# Fitting a minibinder to an ArsR family regulator

The site on this ArsR family transcriptional regulator from Comamonadaceae posed a mixed chemical problem: a largely helical surface where nonpolar side chains lay beside charged ones. Covering nonpolar surface can favor association, but burying a charge without a partner is costly.

Target sequence: MTSPRETAAAACIDALDSAFFKALSEPARVAILRVLVLQGRADVGSIAEQVPQDRSVVARHLQVLERARILRSETEGRHTFYAIDGDGVLEQMKALTTLLQTLQPLCCPR

Starting binder: MSEEEELKEAIEELREEVLEAIEKSSSIKSVMLFLSFIAAEYAIKKGDFEDAKFFIKNIKKLLKN

The predicted pose of the binder on its target:
Amino acid sequence: MTSPRETAAAACIDALDSAFFKALSEPARVAILRVLVLQGRADVGSIAEQVPQDRSVVARHLQVLERARILRSETEGRHTFYAIDGDGVLEQMKALTTLLQTLQPLCCPR
Amino acid sequence: MSEEEELKEAIEELREEVLEAIEKSSSIKSVMLFLSFIAAEYAIKKGDFEDAKFFIKNIKKLLKN
């Protein structure tokens, strides 16, 4: 049987190697997230006006963030709008914090 | 004041400090700070006030370090 520590360690490694953390390792994507926190909702063009990267680069970053369930998109006519997927972020952060709480007594007994 | 209103006020007080920290660094600390802020906001929105308090506490800890 796999011990609780081994199960938790494997889950932690998987979480760190996940699309979620990989999406957040790029400073340009964090800058895009900042724009969306301030504006709530924006299309690709509006975001590109507020960051150094051009529109095509911004569009690719947004797709990465959407695949990681950090953003969600909605197409209205010819425009694609992005917003933070708050439920997705909350769910993933709760899973991460539950994992860390399980590891704490095994890794840091004091 | 309601618990929801208290939590909204608490997170609003942290907003500027969180955003400043994100601008100054792209470290894992800054990423965790930003995500905890988002999680706290959405937990309040959903009425999950215990989760909201947990993430607000994490934000405050990260800001002190």
């Amino acid at each position: 049987m796999t011990s609780p520590r081994e199960t938790a360690a494997a889950a932690c490694i998987d979480a760190l190697d996940s699309a979620f953390f990989k999406a957040l390792s790029e400073p340009a994507r964090v800058a895009i997230l900042r724009v969306l926190v301030l504006q709530g909702r924006a299309d690709v063009g509006s975001i590109a006006e507020q960051v150094p990267q051009d529109r095509s680069v911004v569009a690719r970053h947004l797709q990465v963030l959407e695949r990681a369930r950090i953003l969600r998109s909605e197409t209205e006519g010819r425009h694609t709008f992005y917003a933070i997927d708050g439920d997705g972020v909350l769910e993933q952060m709760k899973a991460l914090t539950t994992l860390l709480q399980t590891l704490q007594p095994l890794c840091c007994p004091r | 004041m309601s618990e929801e209103e208290e939590l909204k006020e608490a997170i609003e007080e942290l907003r500027e400090e969180v955003l400043e920290a994100i601008e100054k660094s792209s470290s894992i600390k800054s990423v965790m700070l930003f995500l905890s802020f988002i999680a706290a906001e959405y937990a309040i929105k959903k009425g999950d006030f215990e989760d909201a308090k947990f993430f607000i506490k994490n934000i405050k800890k990260l800001l002190k370090n």

All structures and binding effects here came from computation, not measurement. Each candidate was made from the template, the best design up to that point, and compared with it.

## Candidate 1

Introducing L19->F, Y42->Q and A43->M into the binder sharply lowered its predicted affinity. Binder L19 had grazed target R34 and L38, while Y42 and A43, on helix 2, had rested on target G86 and L90, respectively. The variant could not be placed reliably, and no single substitution could be blamed. The starting design remained the template.

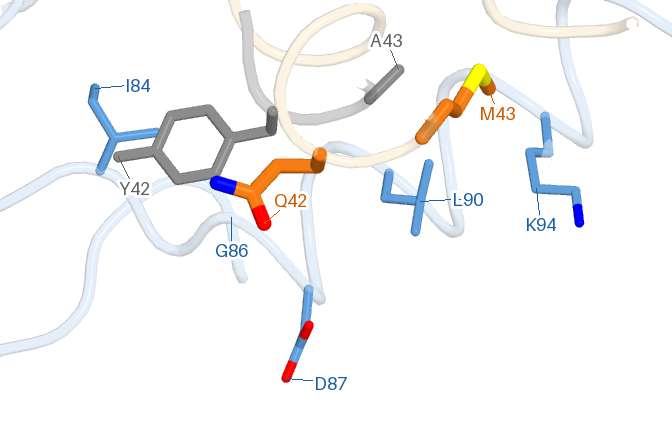
Y42->Q and A43->M near target G86, D87 and L90, with old side chains gray, new ones orange and target residues blue. The close-ups each come from a single predicted structure, whose polar contacts are dashed; a bond that most other predictions lack is treated as absent in the text.

## Candidate 2

The substitution A43->G underperformed the template in the predictions and was dropped. Glycine scarcely reached target L90, and contacts with target F21, V37 and L96 disappeared, although binder D48 gained a salt bridge to target K94. Removing the methyl group probably cost both packing and helix stability.

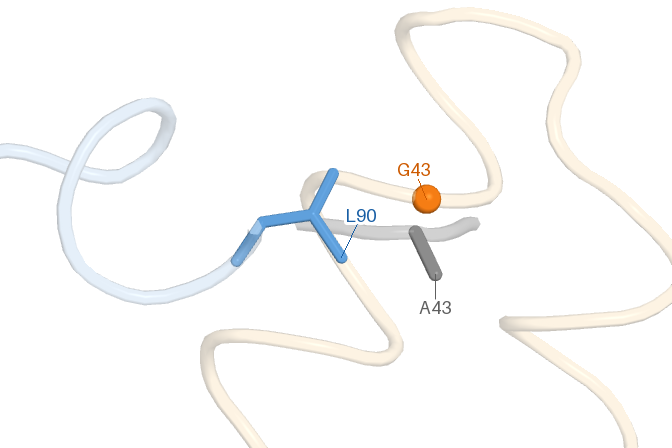
A43->G beside target L90.

## Candidate 3

E4->R left predicted affinity about unchanged. Neither side chain made lasting contact with the target from this early position in helix 1, which likely explained why charge reversal mattered little. The template stayed.

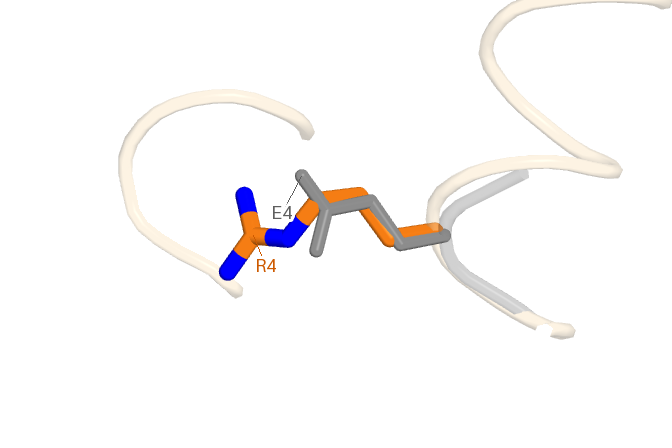
E4->R, with the old binder overlaid on the new pose and no target residue close enough to draw.

## Candidate 4

The binder bearing F34->L was predicted to engage the target more tightly, and became the template. Leucine kept phenylalanine's contacts with target L33 and V37. Binder F37 now also met target V37, and binder R15 hydrogen-bonded to that valine's backbone. The smaller side chain may have let its neighbors settle closer.

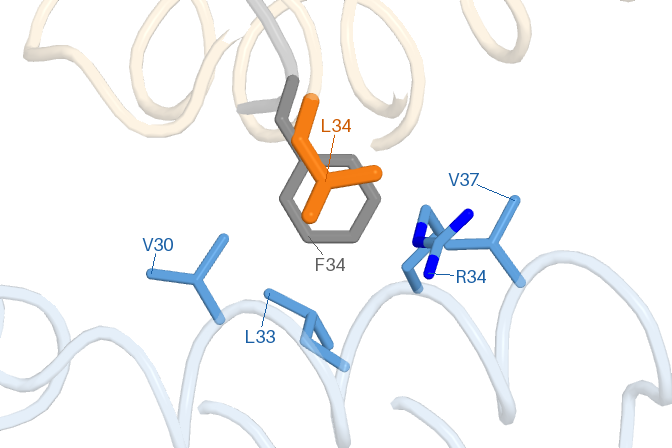
F34->L among target V30, L33, R34 and V37.

## Candidate 5

Introducing Y42->H raised predicted affinity, and the substitution was carried forward. Both rings lay against target G86, D87 and L90, but histidine added hydrogen bonds to the backbone and side chain of D87. The shorter ring apparently placed its polar atoms better.

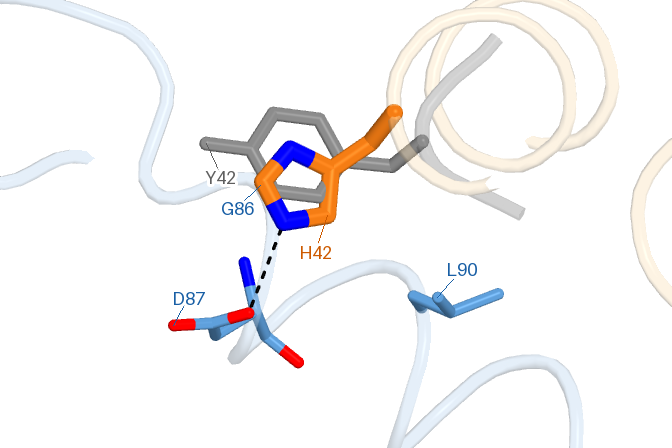
Y42->H beside target G86, D87 and L90.

## Candidate 6

Together, S36->F, H42->E and N58->K roughly matched the template in the predictions, so it stayed. Binder E42 lost histidine's hydrogen bonds and brought a negative charge near target D87, while binder F36 pressed on target M93, which serine had only brushed. Position 58 stayed clear of the target. Added packing, including binder L19 on target V37 and K46 on target L90, may have offset the polar penalty and a lost contact with target L96.

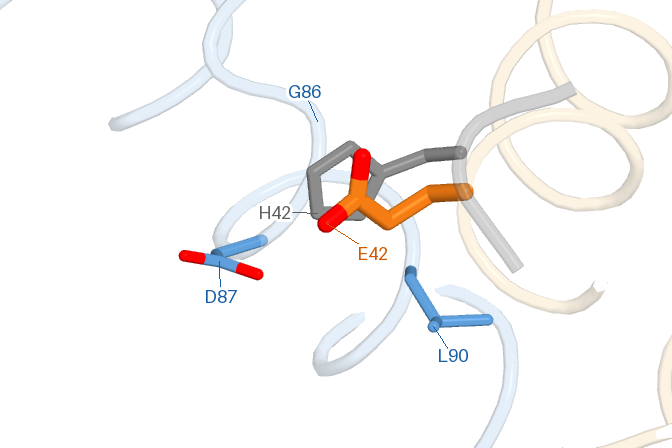
H42->E beside target G86, D87 and L90.

## Candidate 7

S27->L, M32->F and F54->T raised predicted affinity, and all three entered the template. Near the start of helix 2, leucine reached target S25, P27 and V30, where serine had made no lasting contact. Binder F32 added target F21 to the existing contact with L96, while binder T54 largely withdrew from target T97. Greater nonpolar coverage plausibly outweighed that retreat, though the contributions were not separated.

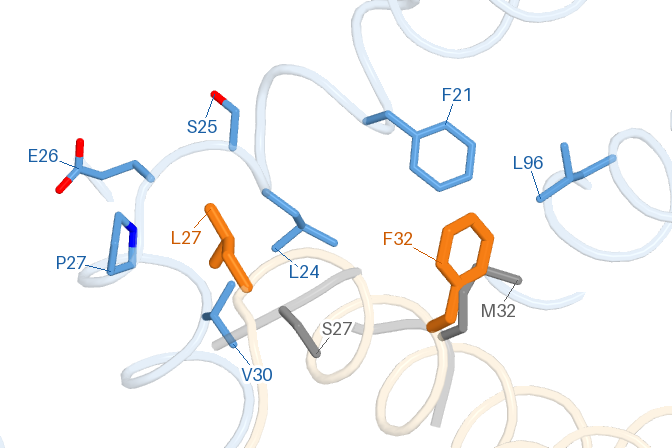
M32->F and S27->L with target F21, S25, P27, V30 and L96.

## Candidate 8

The binder bearing E9->K, V31->M and F32->M was predicted to engage about as tightly as the template, which was retained. Position 9 stayed off the interface. Binder M31 kept valine's contacts with target F21 and L24, and M32 kept phenylalanine's with F21 and L96. This patch seemed to accept several nonpolar shapes without requiring an aromatic ring.

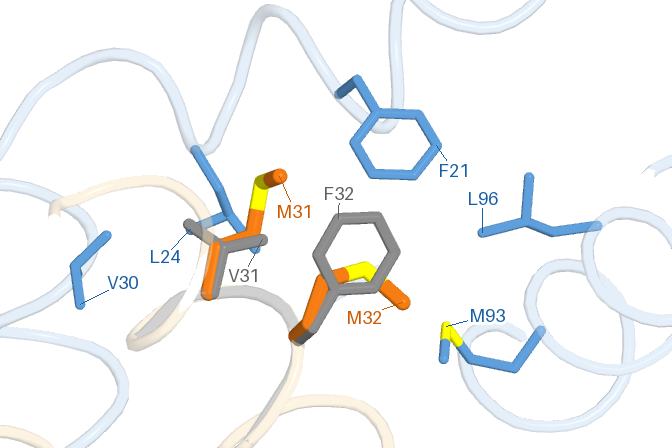
F32->M and V31->M near target F21, L24 and L96.

## Candidate 9

Introducing L35->K lowered predicted affinity drastically, and it was discarded. Leucine had sat in the middle of helix 2, among target F20, F21, L24 and M93. With lysine, no dependable pose emerged, probably because this oily pocket offered its charge no partner.

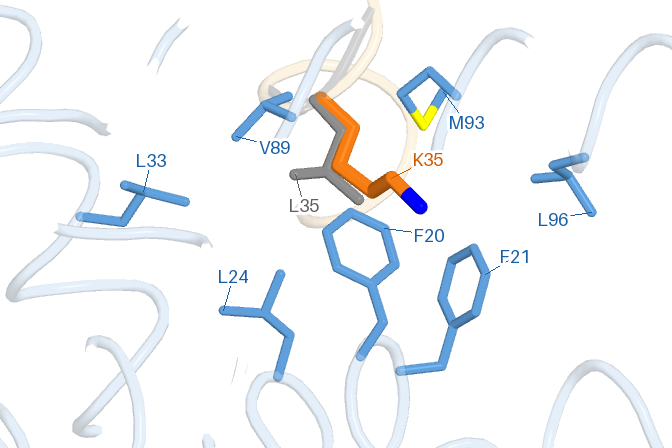
L35->K overlaid on the earlier design's pose, among target F20, F21, L24 and M93.

## Candidate 10

The pair L19->I and A39->M fell far below the template in the predictions and was dropped. Binder I19 traded target L38 for V37, stayed against target R34 and gained a backbone hydrogen bond to it. Binder M39 kept alanine's partners, target L90 and M93, but binder F32 lost target F21 and L96. Extra bulk at 39 may have shifted helix 2, although neither substitution was tried alone.

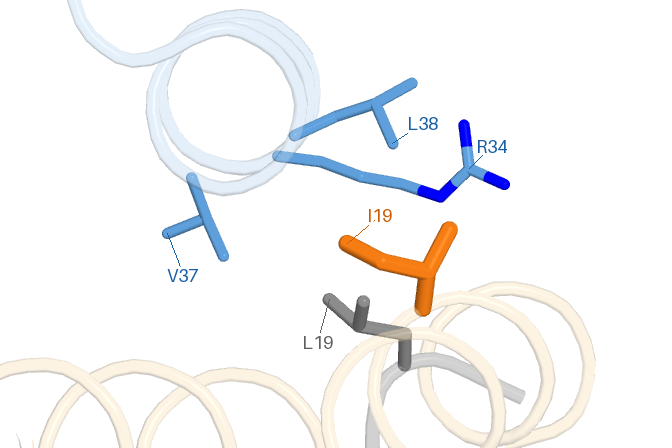
L19->I beside target R34, V37 and L38.

## Candidate 11

L19->E and E23->Q lowered predicted affinity and were not kept. The salt bridge to target R34 moved along helix 1 from position 23 to 19, leaving binder Q23 only marginal contact. Leucine's packing against target R34 and L38 vanished, as did binder R15's hydrogen bond. The relocated bridge apparently did not repay these losses.

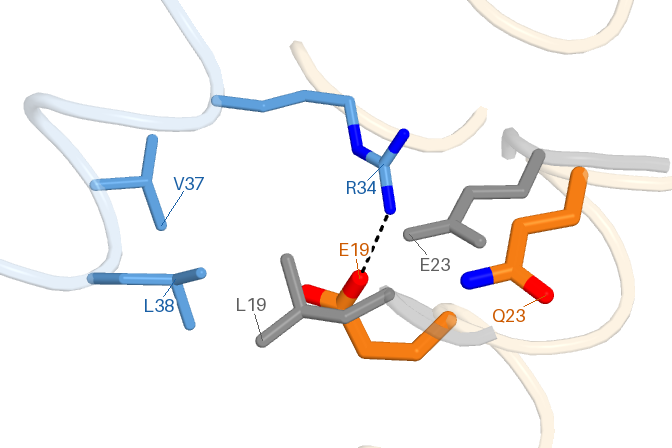
L19->E and E23->Q near target R34, V37 and L38.

## Candidate 12

The binder bearing I38->D and F55->H was predicted to engage far less tightly, so the template stayed. Binder I38 had nestled among target L33, V37, I84 and V89, while F55, on helix 3, had covered target L90, M93 and K94. The variant had no trustworthy placement. Burying aspartate was a likely cause, but the more polar ring at 55 could also have contributed.

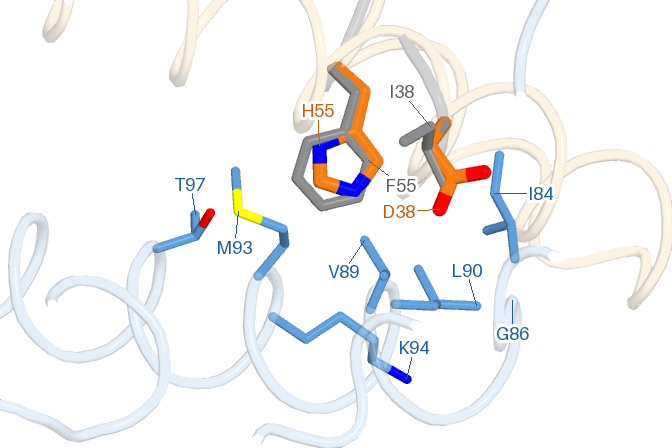
I38->D and F55->H overlaid on the earlier design's pose, near target I84, V89, L90, M93 and K94.

## Candidate 13

Introducing R15->L kept predicted affinity about level, and the template was unchanged. Arginine's hydrogen bond to the backbone of target V37 disappeared, and leucine found no lasting contact. That bond therefore seemed to contribute little.

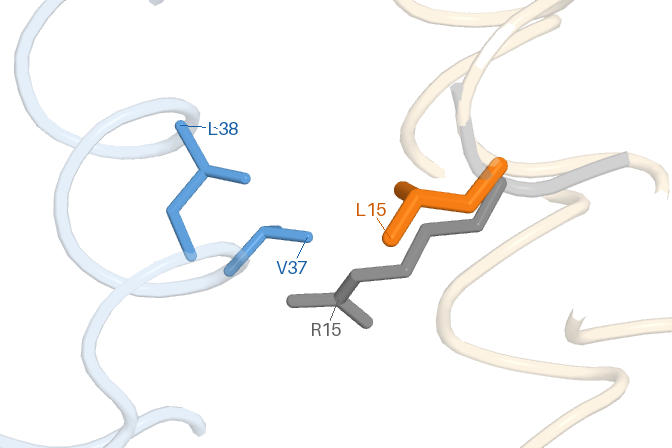
R15->L near target V37 and L38.

## Candidate 14

The pair L27->Y and I38->L underperformed the template by a wide predicted margin and was discarded. Tyrosine kept leucine's contacts and added hydrogen bonds to the backbones of target L24 and E26. Binder L38 held target V37 and I84 but lost L33 and V89, and binder L34 and F37 each lost a contact. Isoleucine's branching may have fitted better, though tyrosine could also have displaced the helix.

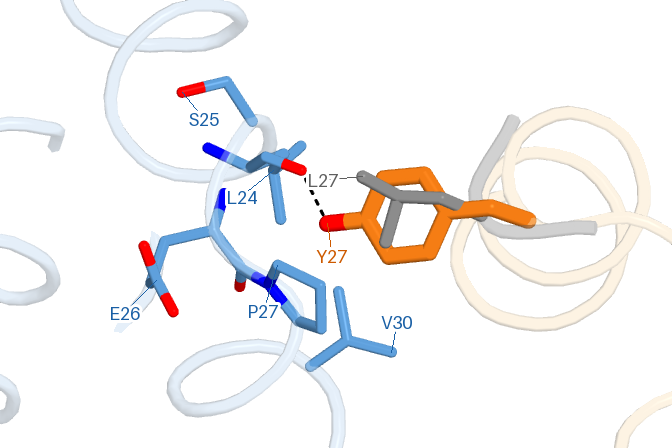
L27->Y beside target L24, S25, E26, P27 and V30.

## Candidate 15

L27->P and H42->Y sharply lowered predicted affinity, and neither was kept. Proline gave up leucine's contacts with target S25, P27 and V30. Tyrosine touched only target G86, without histidine's hydrogen bonds to D87. Helix 2 thus appeared to lose its hold in two places, consistent with the earlier preference for histidine.

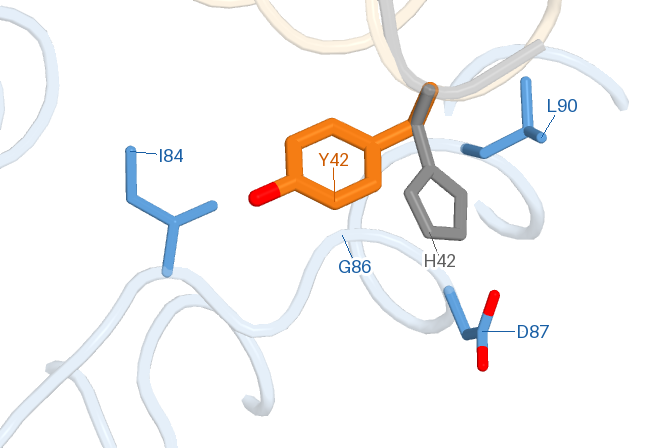
H42->Y near target I84, G86, D87 and L90.

## Candidate 16

The binder bearing L35->M and D48->E was predicted to engage more tightly, and became the template. Methionine kept target F20, L24 and M93 and exchanged F21 for V89. In the binder's loop, E48 formed a salt bridge with target K94, which aspartate had only skimmed. Binder L34 lost target R34, and I38 lost target L33. A flexible nonpolar chain and a longer acid could each have helped.

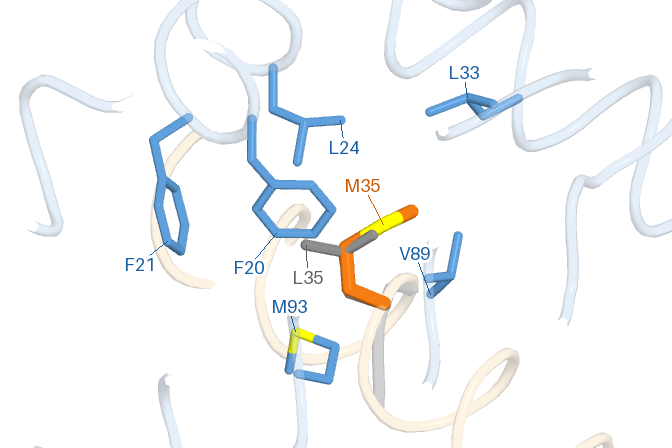
L35->M among target F20, F21, L24, L33, V89 and M93.

## The final design and the target's preferences

Candidate 16 was the best overall, far ahead of the start in the predictions and with a confidently modelled interface. It carried S27->L, M32->F, F34->L, L35->M, Y42->H, D48->E and F54->T.

Final binder: MSEEEELKEAIEELREEVLEAIEKSSLIKSVFLLMSFIAAEHAIKKGEFEDAKTFIKNIKKLLKN

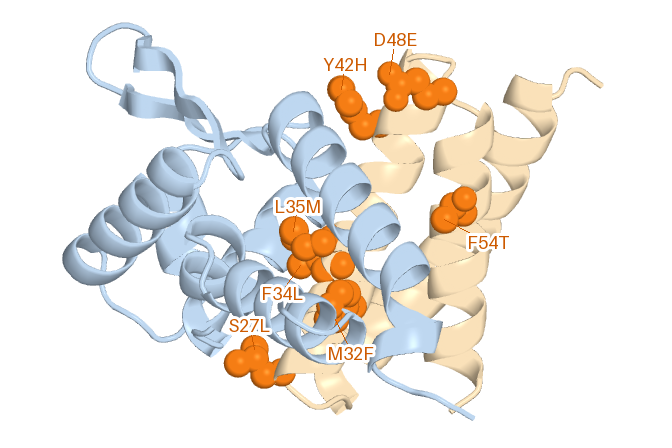
The final complex, with the target pale blue, the binder pale orange and side chains that differ from the start as orange spheres.

The predictions favored a largely nonpolar face on binder helix 2. At its center were methionine or leucine at 35, against target F20, L24 and M93, and isoleucine at 38, against target V37, I84 and V89. Leucine was preferred to phenylalanine at 34, while 31 and 32 tolerated different nonpolar shapes. The best design also had leucine at 27, alanine at 39 and 43, and leucine at 19 and phenylalanine at 55 on the flanking helices.

Around that core, the predictions favored histidine over tyrosine at 42, hydrogen-bonding to target D87. The final salt bridges paired binder E23 with target R34, binder K46 with target D87, and binder E48 and D51 with target K94.

The clearest things to avoid, by these predictions, were lysine at 35 and glycine at 43. Aspartate or leucine at 38, methionine at 39 or 43, histidine at 55, proline or tyrosine at 27, and replacements of L19 or E23 were also suspect, though they were only tried alongside other substitutions.